Fitting a nanobody to adenosylcobinamide kinase

The target is adenosylcobinamide kinase from Eubacteriales, an enzyme of vitamin B12 biosynthesis, and the binder is a nanobody of 122 residues. Every structure and ranking here is computed: the outcomes are predicted changes in binding, and nothing has been measured at the bench. Numbers run sequentially along each chain as shown, not by an antibody numbering scheme.

Target sequence: MIFITGGQAQGKTEFAYSFFQDKDIAAADGRCSGYGEALEAELILHLECYVLRLMQEGTDPAVFAGELIEKNGGAVVVADEIGCGIVPADAFAREYREKDGRVCQKIAAFSDEVYRVVCGLGSRIK
Starting nanobody: QVQLVESGGGSVQPGESLRLSCQASGRDSGLSRMAWYRQAPGKQRELVARILKRGYAKYGDSAWGRFTISRDNTRNTVYLQMTSLNVEDTAVYYCNGRTMPRGLRGRAEDYWGRGTQVTVSS

In the starting model, the nanobody leans on the target with all three CDRs. Much of the target's surface here is acidic. Binder Arg33 in CDR1 forms salt bridges with target Asp24 and Glu42, while binder Arg98 in CDR3 does so with target Asp22 and Glu42. CDR2 lies over target Ala26 and Glu40, with Leu52 touching both. The rest of CDR3 runs along a more greasy stretch that includes target Ile2, Phe19 and Phe20, and binder Ala108 pairs with Phe19, backbone to backbone.

What if Arg54 in CDR2, which rests against target Glu40, becomes another basic residue, p.Arg54Lys? This variant ranks lower than the starting design, which remains the running best. The model doesn't place Lys54 confidently, so its new contacts can't be read. Both side chains are positively charged, so charge alone doesn't explain the drop.

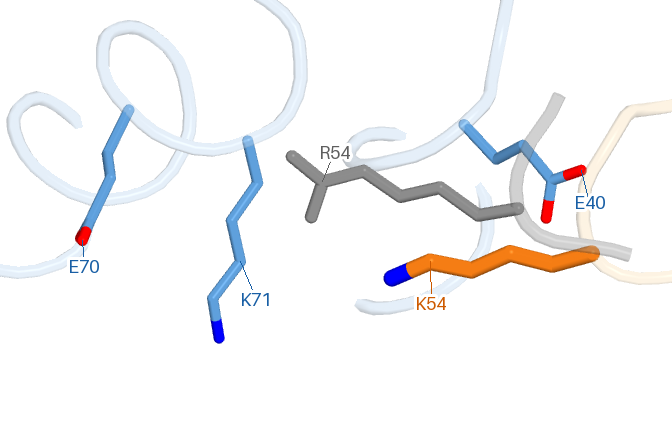
p.Arg54Lys beside target Glu40, Glu70 and Lys71, with the old side chain in gray, the new one in orange and the target's residues in blue. Throughout, dashed lines are the polar contacts of just the one model drawn; some don't hold up in repeat predictions, and the text doesn't count them.

Can a branched side chain replace a long, flexible one at position 100 of CDR3, as in p.Met100Ile? It outperforms the starting design in silico and becomes the running best. Met100 touches target Phe20 and Glu42; Ile100 sits against target Gly74 instead. Nearby, binder Pro101 gains contact with Phe20, and binder Leu104 with Ser18 and Phe19. Two hydrogen bonds disappear, from binder Tyr37 to Asp24 and from the backbone of binder Gly103 to Asp112. The added nonpolar contact probably outweighs them.

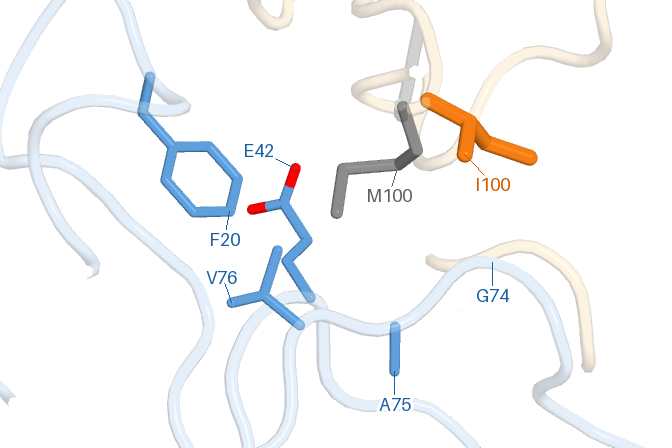
p.Met100Ile, with target Phe20, Glu42, Gly74, Ala75 and Val76.

Does Leu52, in the middle of CDR2, tolerate a polar ring, p.Leu52His? The substitution is predicted to be very harmful, so Leu52 stays. The leucine covers target Ala26 and Glu40, and the model offers no reliable placement for the histidine. A likely reason is that a more polar side chain is a poor substitute for leucine against Ala26.

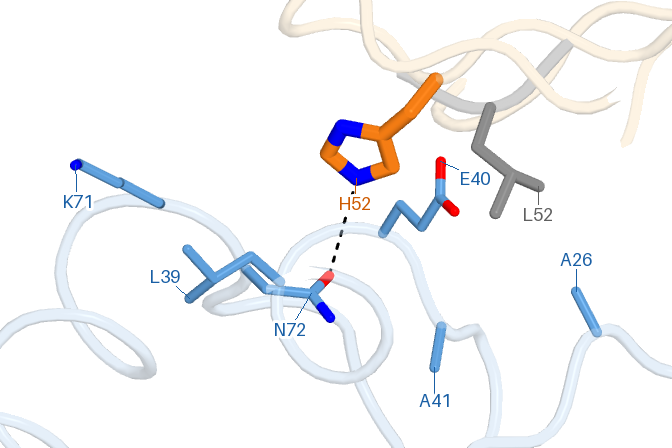
p.Leu52His, with target Ala26, Leu39, Glu40, Ala41, Lys71 and Asn72.

What does removing a negative charge do near the end of CDR3, with p.Asp110Asn? The variant is expected to be a stronger binder than the running best, and takes its place. Asp110 sits close to target Asp22, which carries the same charge. Asn110 is neutral, hydrogen-bonds to Asp22 and adds a backbone hydrogen bond to target Gln21. Relief of the repulsion between the two acids is the simplest explanation.

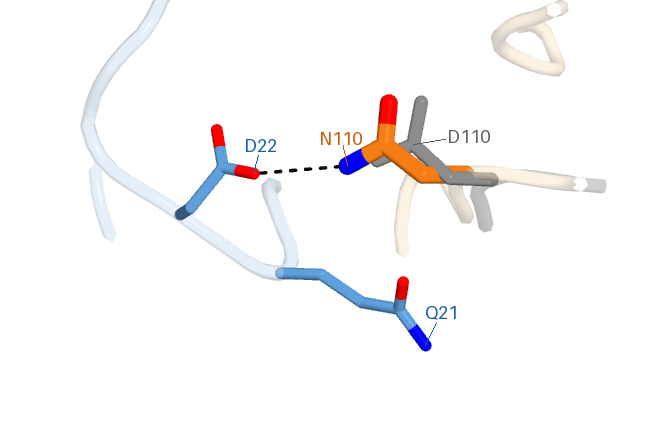
p.Asp110Asn, with target Gln21 and Asp22.

Could two aromatic side chains serve CDR3 better, with p.Arg102Phe and p.Asn110Tyr made together? The pair is predicted to destabilize the complex strongly, and neither is kept. Arg102 has only slight contact with target Ile2 and Glu113, whereas Asn110 holds the hydrogen bonds to Gln21 and Asp22 just described. Neither new side chain is placed with confidence. Tyrosine's bulk may disturb the snug fit at 110, but the pairing leaves each substitution's share unknown.

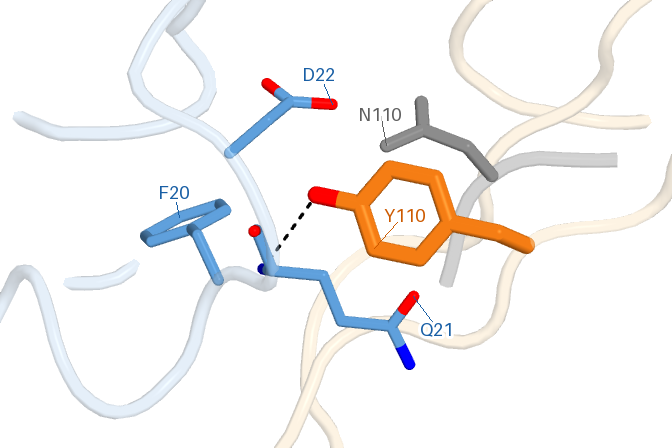
p.Asn110Tyr, with target Phe20, Gln21 and Asp22.

How much does the side chain of Leu104, in CDR3, contribute? p.Leu104Gly removes it, and the variant ranks far below the running best, so the leucine stays. Leu104 touches target Ser18, Phe19 and Tyr115. Gly104 has only a backbone hydrogen bond to Glu113, and binder Arg33 loses its salt bridge with Glu42. The missing nonpolar side chain is the likeliest cause.

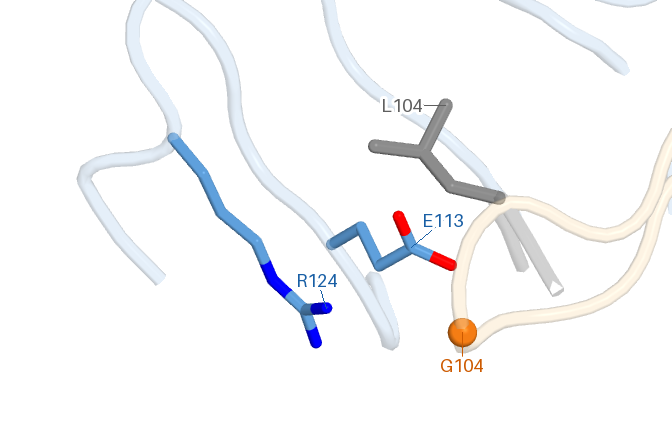
p.Leu104Gly, with the old binder laid onto the new pose and target Glu113 and Arg124 drawn.

Would phenylalanine suit two positions at once, p.Tyr56Phe in CDR2 and p.Leu104Phe in CDR3? Together they underperform in silico, and the running best is unchanged. Phe56 keeps the backbone hydrogen bond to target Glu40 but rests on Glu37 rather than Glu40. Phe104 still meets target Phe19 and gains a backbone hydrogen bond to Glu113, yet loses Ser18 and Tyr115. The larger ring may fit less well at 104, though the two effects can't be separated.

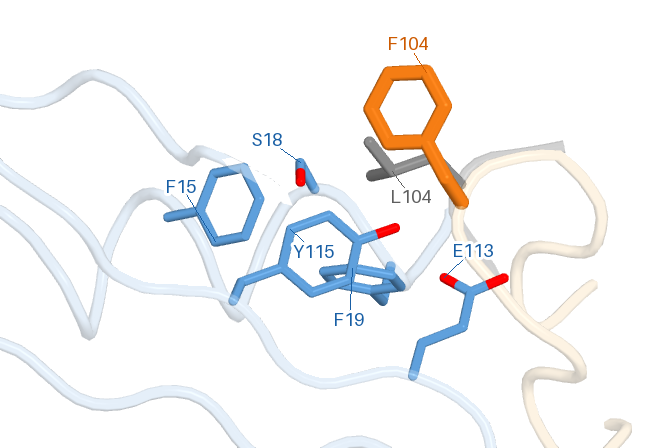
p.Leu104Phe, with target Phe15, Ser18, Phe19, Glu113 and Tyr115.

What if CDR2 gives up a charge and an aromatic ring together, through p.Arg54Leu and p.Tyr56Ser? This double variant ranks higher and becomes the running best. Arg54 lies across target Glu40 and Lys71, the latter a like charge. Leu54 touches Leu39 and Glu40 instead and adds a backbone hydrogen bond to Glu40. Ser56 keeps its own backbone hydrogen bond to Glu40 without the tyrosine's packing. Moving a positive charge away from Lys71 plausibly helps, but the gain belongs to the pair.

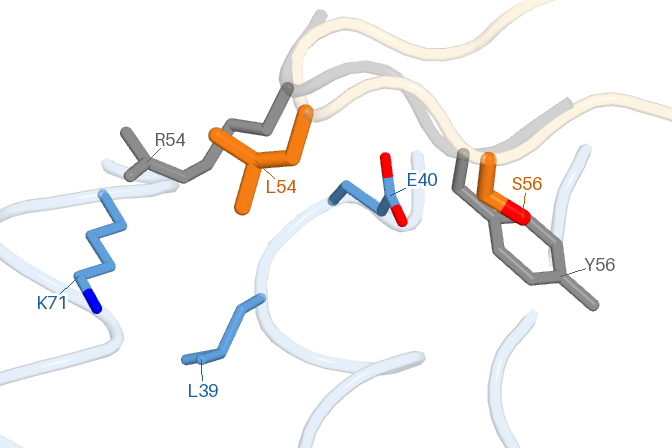
p.Arg54Leu and p.Tyr56Ser, with target Leu39, Glu40 and Lys71.

Can position 56 shrink further while position 100 changes the shape of its greasy side chain, in p.Ser56Gly with p.Ile100Leu? The pair is expected to be a weaker binder, and both earlier residues stay. Gly56 retains the backbone hydrogen bond to target Glu40, and Leu100 still touches Gly74. Binder Arg33 loses its salt bridge with Glu42, which may contribute, but nothing shows which substitution is responsible.

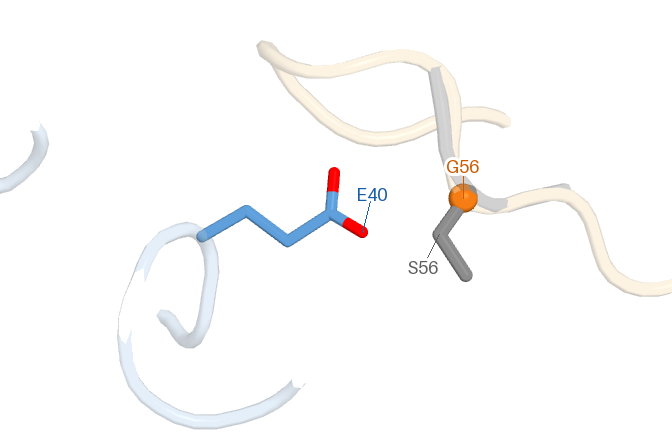
p.Ser56Gly beside target Glu40.

Does Arg98 in CDR3 need its charge, or will a polar side chain do, as in p.Arg98Gln? The substitution is predicted to be severely harmful, and Arg98 is kept. The arginine forms salt bridges with target Asp22 and Glu42 and a hydrogen bond to the backbone of Asp24. Gln98 makes only light contact with Phe20, Asp22 and Glu42. Neutral glutamine can't form a salt bridge with these acids, which probably accounts for much of the loss.

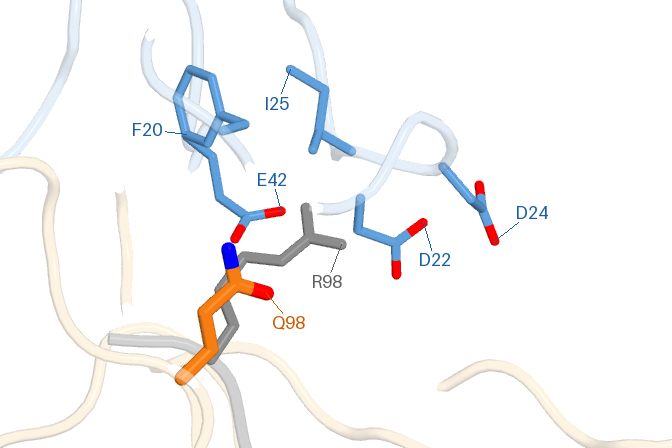
p.Arg98Gln, with target Phe20, Asp22, Asp24, Ile25 and Glu42.

Does it matter which basic residue occupies position 102 of CDR3? p.Arg102Lys is predicted to be harmless, neither gaining nor losing appreciably, and the running best stands. Both side chains only graze target Ile2 and Glu113. With the charge preserved and so little contact at stake, a level result is unsurprising.

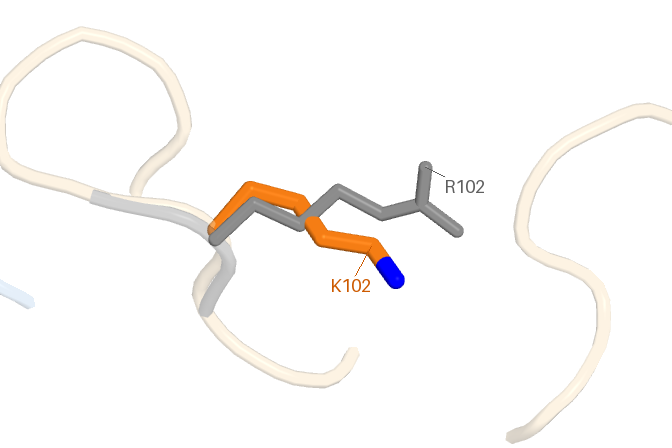
p.Arg102Lys, where no target residue is close enough to be drawn.

Is there room for a long, charged side chain at position 108 of CDR3, p.Ala108Lys? The variant ranks much lower, so alanine remains. Ala108 pairs backbone to backbone with target Phe19 and Gln21 and touches Phe20. Lys108 gains contact with Phe19 and a hydrogen bond to the backbone of Gly74, but the pairing with Gln21 goes, as do binder Leu104's contacts with Ser18 and Phe19. The added size probably disrupts the neighbouring fit.

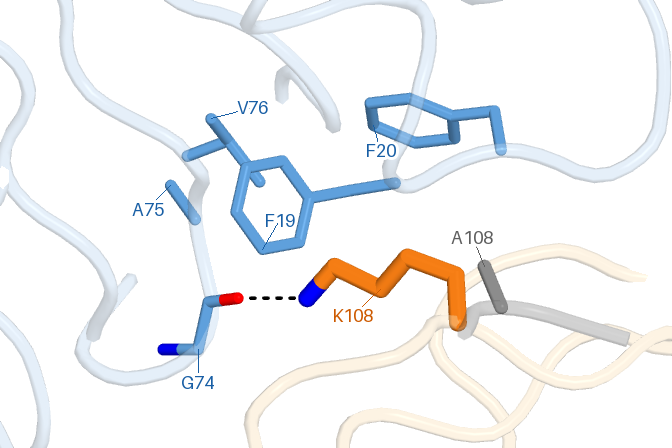
p.Ala108Lys, with target Phe19, Phe20, Gly74, Ala75 and Val76.

Arg107, also in CDR3, lies against target Ser18 and Phe19; does it need to be charged? p.Arg107Leu performs on a par with the running best in silico and isn't carried forward. Leu107 keeps Phe19 and loses Ser18. Leucine can still offer Phe19 a nonpolar surface, which may be all this position needs.

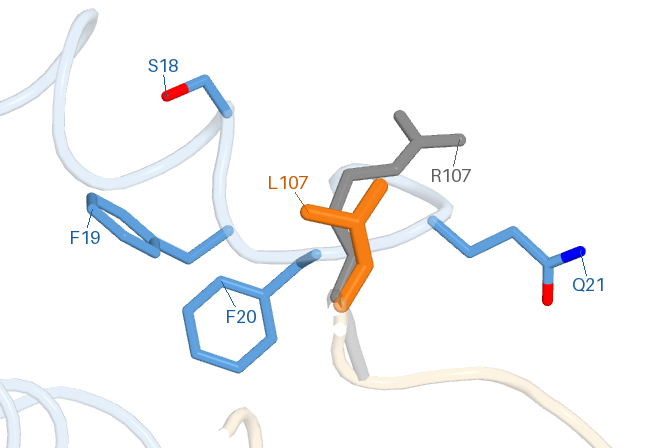
p.Arg107Leu, with target Ser18, Phe19, Phe20 and Gln21.

Will Gly103 in CDR3 accept a small side chain, p.Gly103Ser? The model predicts no real change, and glycine stays in the running best. Either residue lightly touches target Ile2, Phe19 and Glu113. Binder Leu104 trades Ser18 for Phe15. Serine is small, which probably explains why it is tolerated.

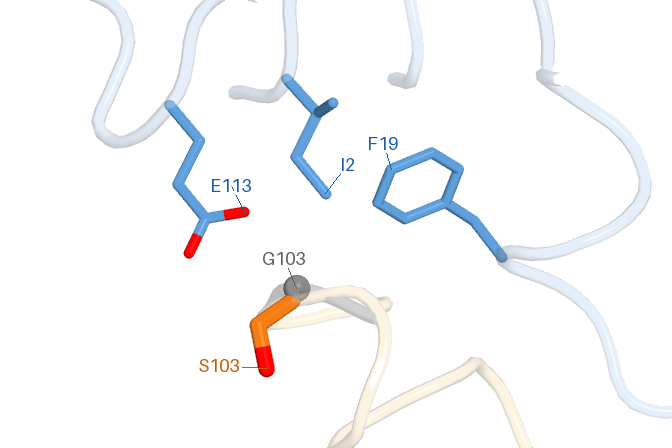
p.Gly103Ser, with target Ile2, Phe19 and Glu113.

How much rides on Lys53 in CDR2, which lies against target Glu40 and Asn72 and hydrogen-bonds to Asn72? Replacing it, p.Lys53Asn, is predicted to be neutral, and the running best keeps its lysine. Asn53 retains only a light touch on Glu40. On contacts alone one might expect a loss, so they don't explain this result.

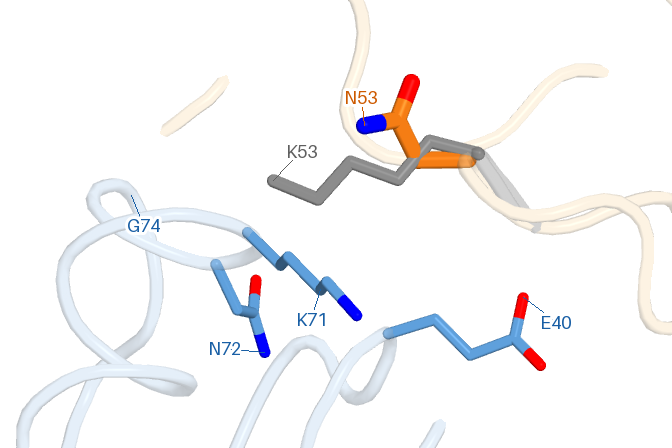
p.Lys53Asn, with target Glu40, Lys71, Asn72 and Gly74.

What if two leucines change together, p.Leu52Pro in CDR2 and p.Leu104Ile in CDR3? The pair is expected to be a much weaker binder, and both leucines stay. Pro52 loses target Ala26 and only grazes Glu40; Ile104 keeps Phe19 but not Ser18 or Tyr115. Lost nonpolar contact is a reasonable explanation, though the blame can't be divided between the two.

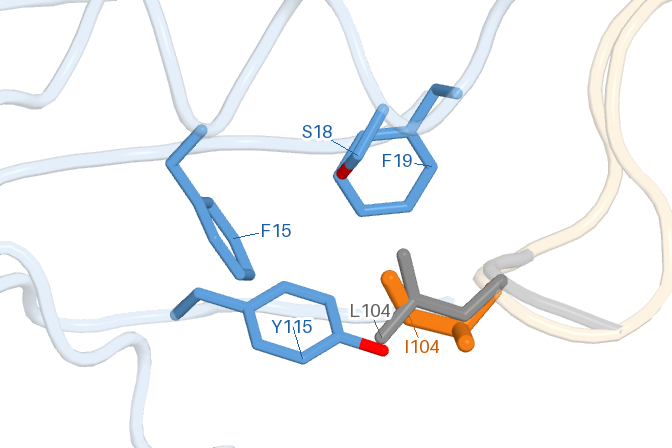
p.Leu104Ile, with target Phe15, Ser18, Phe19 and Tyr115.

And proline alone at position 104, p.Leu104Pro? It is predicted to destabilize the complex badly, leaving the running best as it was. Pro104 barely meets target Glu113 and Arg124, having lost Ser18, Phe19 and Tyr115. Binder Arg33 also loses its salt bridge with Glu42, and Ala108 its backbone pairing with Gln21. Losing leucine's nonpolar contacts is again the likely cause.

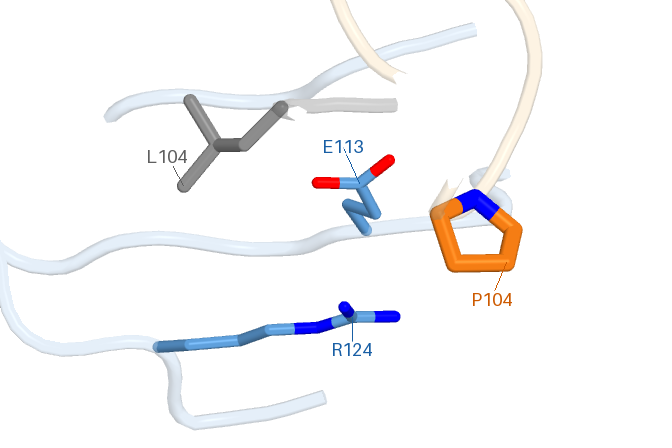
p.Leu104Pro, with the old binder laid onto the new pose and target Glu113 and Arg124 drawn.

Can position 103 take a large aromatic ring, p.Gly103Phe? This variant ranks far lower, and glycine is retained. Phe103 does gain contact and a backbone hydrogen bond with target Glu113. Meanwhile, binder Leu104 loses Ser18 and Phe19, and Arg33 its salt bridge with Glu42. The ring is probably too bulky for this spot.

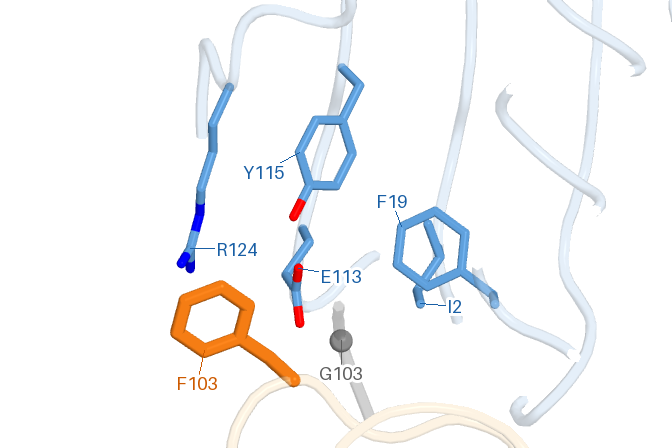
p.Gly103Phe, with target Ile2, Phe19, Glu113, Tyr115 and Arg124.

The overall best is therefore the design carrying p.Met100Ile, p.Asp110Asn, p.Arg54Leu and p.Tyr56Ser, predicted to be a far stronger binder than the starting nanobody.

Final nanobody: QVQLVESGGGSVQPGESLRLSCQASGRDSGLSRMAWYRQAPGKQRELVARILKLGSAKYGDSAWGRFTISRDNTRNTVYLQMTSLNVEDTAVYYCNGRTIPRGLRGRAENYWGRGTQVTVSS

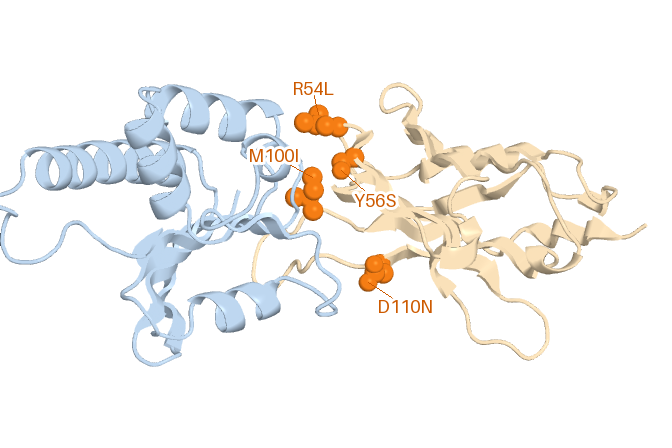
The whole final complex, with the target in pale blue, the binder in pale orange and the side chains that differ from the start as orange spheres.

What does this target want from a binder? The predictions favor positive charge facing the acidic patch of Asp22, Asp24 and Glu42. Arg98 supplies it, and neutral glutamine fails there; Arg33 appears to help, though it was never varied. At position 110, beside Asp22, they favor neutral asparagine over aspartate.

Against the greasier surface, they favor leucine at 104, over Ser18, Phe19 and Tyr115: glycine and proline each fare far worse, while phenylalanine and isoleucine were tried only within losing pairs. Leucine is also favored at 52, where histidine does badly and proline was tested only in a pair. Isoleucine beats methionine at 100; leucine there remains unresolved. Leucine at 54 with serine at 56 is favored as a pair, near Glu40 and Lys71.

Small residues suit the tight places: alanine at 108, where lysine does badly, and glycine or serine at 103, where phenylalanine does. Positions 53, 102 and 107 look more forgiving, at least toward asparagine, lysine and leucine respectively. The things to avoid are acids beside Asp22, bulk at 103 or 108, and any change that strips the nonpolar side chain from 104.